The target is a fragment or whole chain of a Rhizopus resolvase/invertase-type recombinase catalytic domain-containing protein: MIVGYARNSMTDEDNSTRQRLLNGMVTKLKTKLLCRKVFVSPCSSADMEFSKRDTSKKSLKFMESFKSSFMIDLLLFLKAETRMVRLIAIDYAGLSTNVEDLRSLVNNHKCVKEIVIDKGHRVELFSRKQLLKDDEVLRLFRCRTKAVNRSS

The starting design is a 70-residue minibinder: SERRELEIIARGSKPMLAKYASILRMFDRRRDNGRPWSPSDESLYRLVQKSYRKVKKLLKEVQEDLAALN

Predicted structure:
């Protein structure tokens, strides 16, 4: 099973621009990356825990456009899925920069066997074992050091 | 317009609430039928409940704002 995830940040871009960017990512995930299912977070920061995404007023403006395929729906899908899952995102921050939460997602959902990051010029594949055991692999997802006391 | 934006949020929120209510009923039926209830089931149930309540509150606020525009 190949599953895609697309995230847009909490920046002050207008709604039409945000919609267009999300649609482009969803199309790429479905057509070029062959995802059978795609889930979206229209307005969430990269370091926000997966369980807290997509319930803001700003996110709800995009509900009809994406048929309610949000992070909670991805978590429900992974809970129910018995087959091997490949999870694909566009860039590292397109999935998460909260590497502790990312490791927890992989650990809690045994069906997630691979994470694939599309960087545009290349595609990087990370196994479940690497994500659980290799801190250098996880470091690729982190955008800031913990010495800075600001979220974003 | 302010009215159109509020209508979009309301229109998106209603099917989301219906979906989460259906999921909660599914969990309730499984538990009532004596199916095993793991810590991961509990965590996901609580997450769906919390999300349902938050979206329901936002929908209520949006509906009140829409009524005030009339």
């Amino acid at each position: 099973m190949i599953v895609g995830y697309a995230r847009n940040s909490m920046t002050d871009e207008d709604n039409s621009t945000r919609q267009r960017l999300l649609n482009g990512m969803v199309t790429k995930l479905k057509t070029k990356l062959l995802c059978r299912k795609v889930f979206v977070s229209p307005c969430s920061s990269a370091d926000m825990e997966f369980s807290k995404r997509d319930t803001s007023k700003k996110s709800l403006k995009f509900m009809e456009s994406f048929k309610s395929s949000f992070m909670i729906d991805l978590l429900l899908f992974l809970k129910a899925e018995t087959r091997m899952v490949r999870l694909i995102a566009i860039d590292y921050a397109g999935l998460s920069t909260n590497v502790e939460d990312l490791r927890s997602l992989v650990n809690n959902h045994k069906c997630v066997k691979e994470i694939v990051i599309d960087k545009g010029h290349r595609v990087e594949l990370f196994s479940r074992k690497q994500l659980l055991k290799d801190d250098e692999v996880l470091r690729l997802f982190r955008c800031r050091t913990k010495a800075v006391n600001r979220s974003s | 317009s302010e009215r159109r934006e509020l209508e979009i949020i309301a229109r998106g929120s209603k099917p989301m609430l219906a979906k989460y209510a259906s999921i909660l009923r599914m969990f309730d039926r499984r538990r009532d039928n004596g199916r095993p209830w793991s810590p991961s089931d509990e965590s996901l149930y609580r997450l769906v409940q919390k999300s349902y309540r938050k979206v329901k509150k936002l929908l209520k606020e949006v509906q009140e704002d829409l009524a005030a525009l009339n």

The site on the target combines a hydrophobic patch (L60, M63, F70, I72, L75, L76) with polar and charged neighbors, including S51, K52, T55, K57, K61, E64, D73 and K79. The binder meets it with two helices. The first makes salt bridges from E5 to target K61, R11 to target E64 and K19 to target D73, and the second links D41 to target K79. All structures and outcomes here are computed predictions, and none comes from an experiment.

## Variant 1

L47→M, V48→E and K54→N, all in the second helix, greatly reduce predicted binding. Binder L47 and V48 had rested against target I72, and binder K54 had hydrogen-bonded to target T55. The variant cannot be placed reliably, though a charge at 48 plausibly suits hydrophobic I72 poorly.

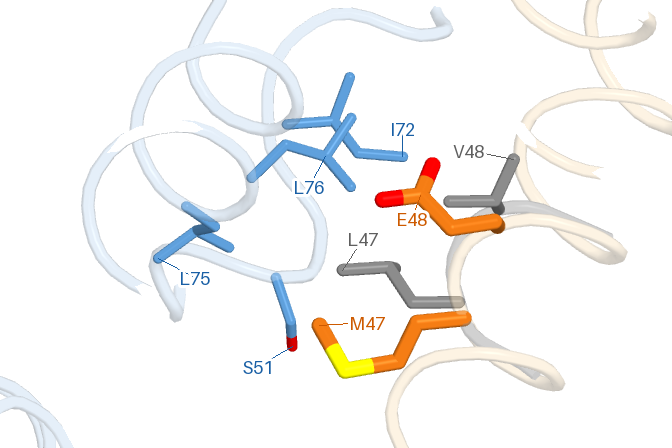
L47→M and V48→E overlaid on the earlier pose near target S51, I72, L75 and L76, with old side chains gray, new ones orange and target residues blue. Throughout, dashed lines are the polar contacts of just the one model drawn; the discussion ignores those that don't recur across predictions.

## Variant 2

With R11→Y, Y20→F and K54→F, predicted binding is sharply reduced. The mutations remove the charge that paired with target E64 and the hydrogen bond to target T55, and alter the ring beside target I72. No dependable pose emerges to show which matters most.

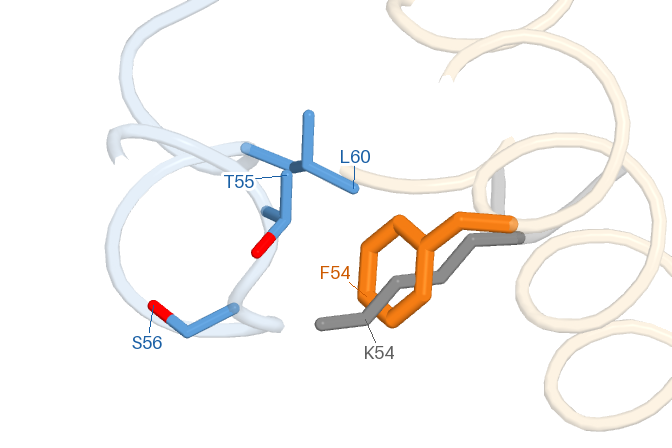
K54→F near target T55, S56 and L60.

## Variant 3

E5→K and R11→N reduce predicted binding. Binder K5 now carries the same charge as target K61 and keeps no stable contact, while the short, neutral N11 only grazes target E64. Losing both salt bridges is the likely cost.

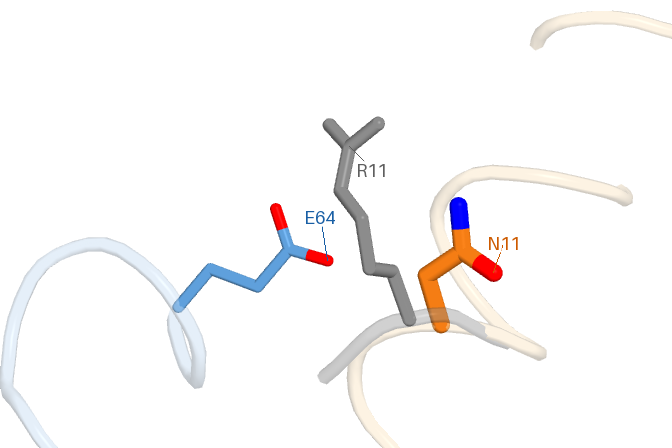
R11→N beside target E64.

## Variant 4

After D41→Q and L58→F in the second helix, predicted binding is reduced. Binder F58 keeps leucine's contacts with target K57 and L60 and adds M63. However, neutral Q41 gives up the salt bridge to target K79, and binder I8 and I9 lose contact with target K61 and K57, respectively.

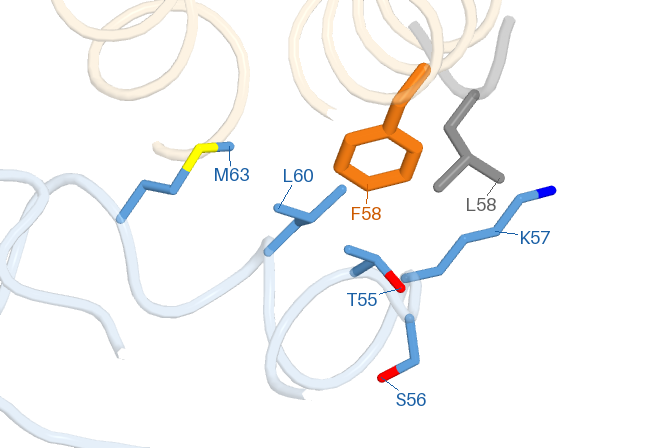
L58→F among target T55, S56, K57, L60 and M63.

## Variant 5

L47→D with K54→N improves predicted binding, and this variant becomes the running best. Binder residue 47 leaves target I72, hydrogen-bonds to target S51 and lies against target K52. A small acid plausibly suits this polar, positive edge better than leucine. Binder N54 loses the hydrogen bond to target T55, so that bond appears dispensable, although the two mutations are not tested separately.

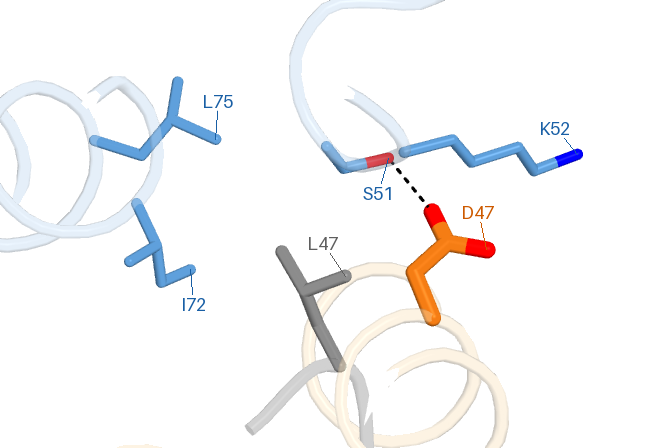
L47→D with target S51, K52, I72 and L75.

## Variant 6

E5→Q, S40→D and D47→N leave predicted binding reduced. Binder D40 gains a salt bridge to target K79, but Q5 loses the one to target K61, and N47 trades the hydrogen bond with target S51 for contact with I72. The pose also shifts, taking binder M16 off target L60. The new charge pair apparently cannot offset these losses.

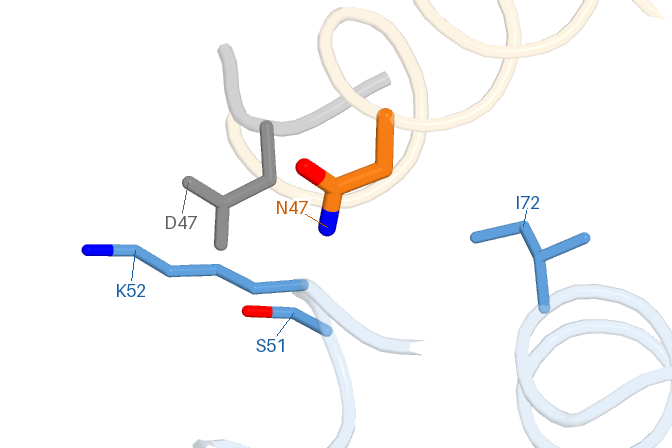
D47→N near target S51, K52 and I72.

## Variant 7

Predicted binding is essentially unchanged by S40→N and L58→Y, so neither is carried forward. Binder N40 hydrogen-bonds to target K79, Y58 spreads from target K57 onto S56 and L60, and binder E61 pairs with target K57. Binder E5, I9 and V55 each give up some packing, which may cancel the gains.

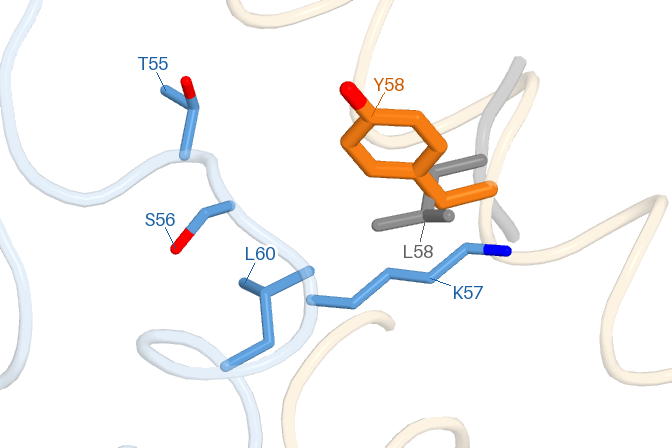
L58→Y with target T55, S56, K57 and L60.

## Variant 8

Combining L44→F with D47→L reduces predicted binding. Binder L44 touched only target K79, whereas F44 also covers I72, L75 and L76. The restored leucine at 47 returns to target I72, giving up the hydrogen bond to target S51 and the contact with K52. That polar loss may outweigh the broader hydrophobic fit.

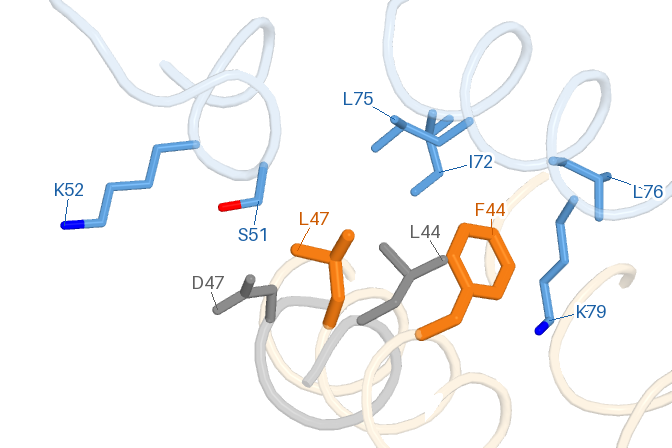
L44→F and D47→L with target S51, K52, I72, L75, L76 and K79.

## Variant 9

I9→A and D47→E greatly reduce predicted binding. The small binder A9 still touches target K61 but no longer reaches K57. Binder E47 keeps the charge and the hydrogen bond to target S51, yet loses K52. Side-chain length may matter at both positions, though such modest changes do not fully explain the drop.

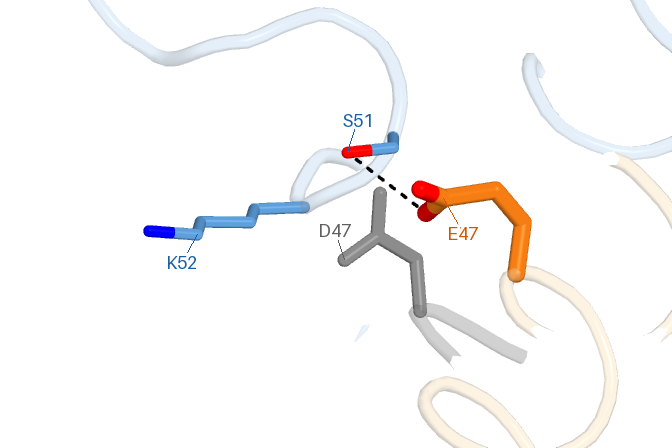
D47→E beside target S51 and K52.

## Variant 10

With K19→V, I23→S and S40→T, predicted binding is much reduced, and the complex has no trustworthy pose. Valine cannot replace binder K19's salt bridge to target D73, and serine lacks the hydrophobic bulk that I23 laid against target I72 and L76. Either could matter, as could altering binder S40 beside target N108.

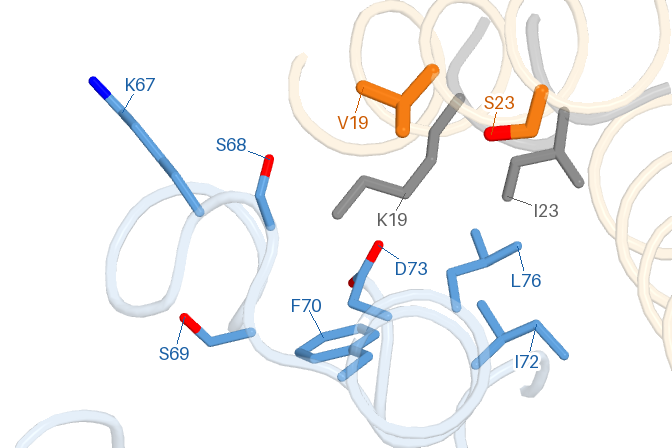
K19→V and I23→S near target F70, I72, D73 and L76.

## Variant 11

I8→M, Y20→F and L44→F improve predicted binding, and all three pass into the new running best. Binder M8 stays against target K61, and F20 against target T55 and I72. The clearest change is F44, which extends from target K79 across I72, L75 and L76, while binder F27 and S40 also engage K79.

An aromatic ring plausibly fills this hydrophobic surface better than leucine. Variant 8 had the same ring but lacked D47, which hints that the aspartate matters, although the mutations at 8 and 20 may contribute here.

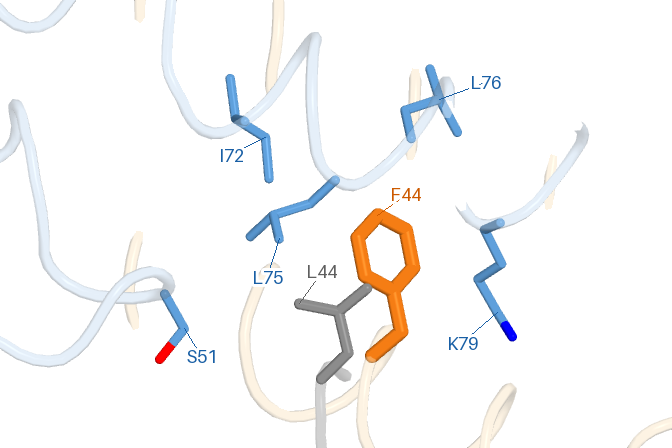
L44→F with target S51, I72, L75, L76 and K79.

## Variant 12

M8→I, G12→Q and F20→Y reduce predicted binding severely, leaving the binder's placement uncertain. Two of these restore starting residues that were compatible with a docked pose, so suspicion falls on position 12. Glycine there sits just off target L60, M63 and E64, where glutamine may not have room.

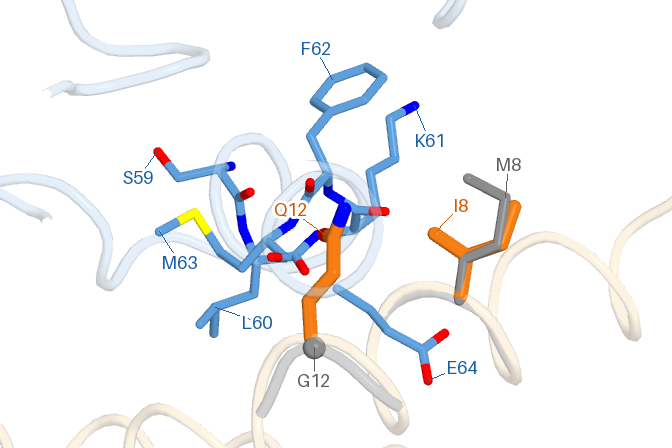
G12→Q and M8→I overlaid on the earlier pose near target L60, K61, M63 and E64.

## Variant 13

Predicted binding is greatly reduced by R11→Q and K50→R, and no reliable pose is found. Glutamine removes binder R11's charge pairing with target E64, while arginine at 50 retains a positive charge near target K52. As in variants 2 and 3, losing R11 is a likely contributor.

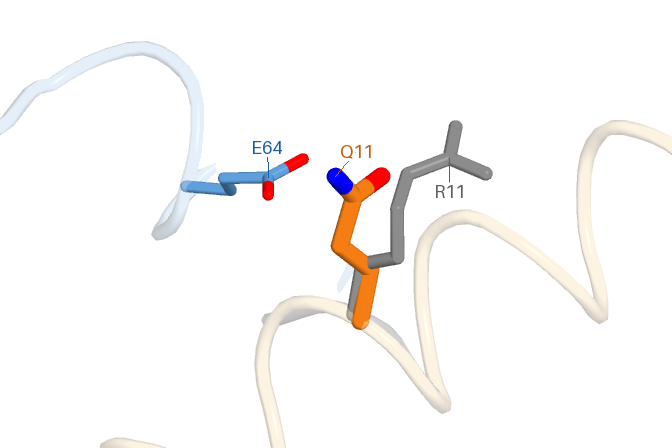
R11→Q overlaid on the earlier pose beside target E64.

## Variant 14

M8→A, K19→Q and K50→L sharply reduce predicted binding. Binder A8 still touches target K61, and L50 removes the like-charge pairing with target K52 but makes no lasting contact. Binder Q19 keeps only a hydrogen bond to target D73, losing both the salt bridge and the contact with I72. Lysine's charge and long stem probably both help here.

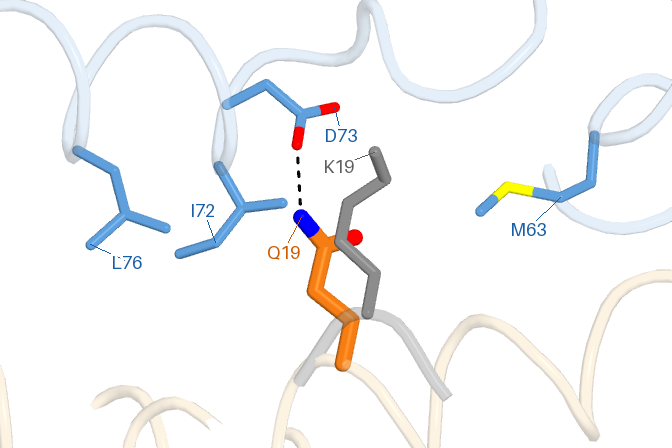
K19→Q with target M63, I72, D73 and L76.

## Variant 15

Under M16→W and I23→V, predicted binding is much reduced. Binder W16 adds target D54, M63 and I72 to methionine's partners L60 and F70, while the shorter V23 keeps target L76 but loses I72. Hydrogen bonds from binder S40 and S51 also disappear. The bulky ring may disturb how the helices sit, despite touching more of the target.

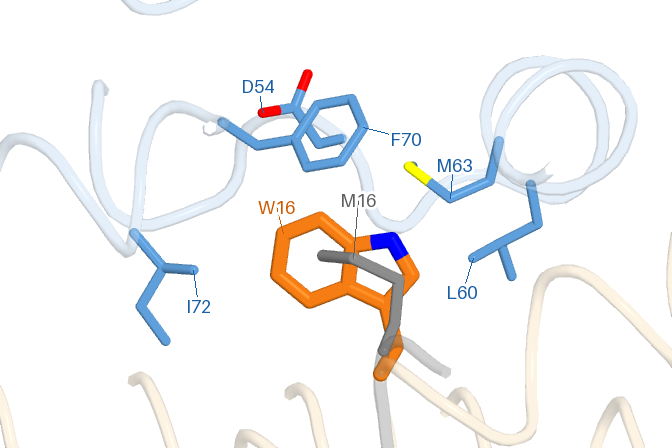
M16→W among target D54, L60, M63, F70 and I72.

## Variant 16

F20→L, F27→L and D41→F greatly reduce predicted binding. None of the new side chains holds a contact, so the rings against target T55, I72 and K79 are lost along with the salt bridge to K79. The pose shifts and binder R11 separates from target E64, suggesting that these residues together help position the binder.

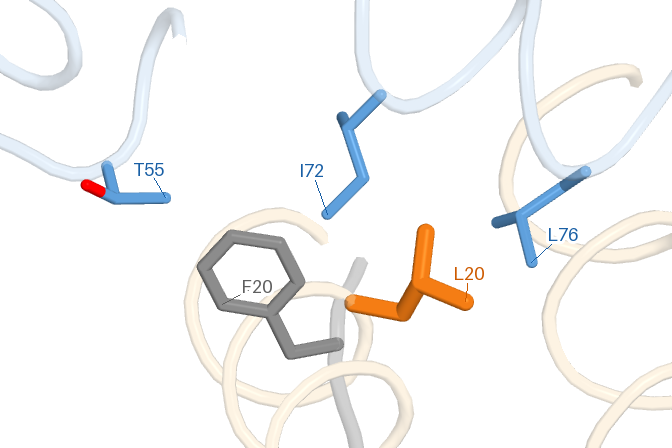
F20→L near target T55, I72 and L76.

## Variant 17

With I9→A, F44→A and L58→K, predicted binding is strongly reduced and the pose is unresolved. The alanines remove bulk that covered target K57 and K61 at one end of the site, and I72, L75, L76 and K79 at the other. Binder K58 would also bring a like charge toward target K57.

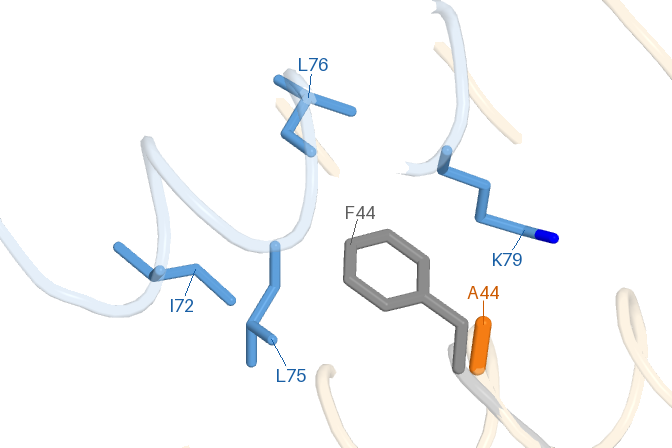
F44→A overlaid on the earlier pose near target I72, L75, L76 and K79.

## What the predictions favor

The overall best is variant 11, which carries I8→M, Y20→F, L44→F, L47→D and K54→N. Its modelled interface is confident, and its predicted binding is greatly improved over the start.

Final sequence: SERRELEMIARGSKPMLAKFASILRMFDRRRDNGRPWSPSDESFYRDVQKSYRNVKKLLKEVQEDLAALN

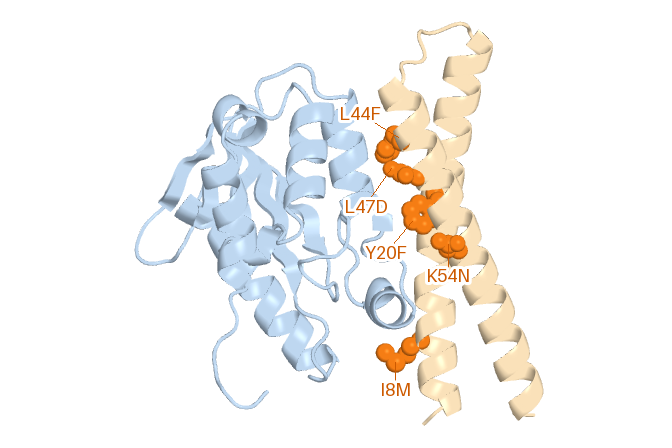
The final complex, with the target pale blue, the binder pale orange and side chains that differ from the start as orange spheres.

Every variant changes several residues, so single-position preferences remain inferences. The predictions favor a hydrophobic center: binder F44 over target I72, L75 and L76, F20 and I23 against target I72, and flexible M16 against target L60 and F70. Binder M8, I9 and L58 cover target K57 and K61, and F27 lies along target K79.

Around this center, they favor complementary charges: binder E5 for target K61, R11 for E64, K19 for D73 and D41 for K79. A short acid at binder position 47 suits the edge near target S51 and K52, while positions 40 and 58 appear to allow some variation.

The changes to avoid are neutralizing or reversing those charges, shrinking the hydrophobic side chains at 9, 20, 23 and 44, and adding bulk at 12 or 16. Extra contacts do not reliably improve predicted binding when established ones are lost in exchange.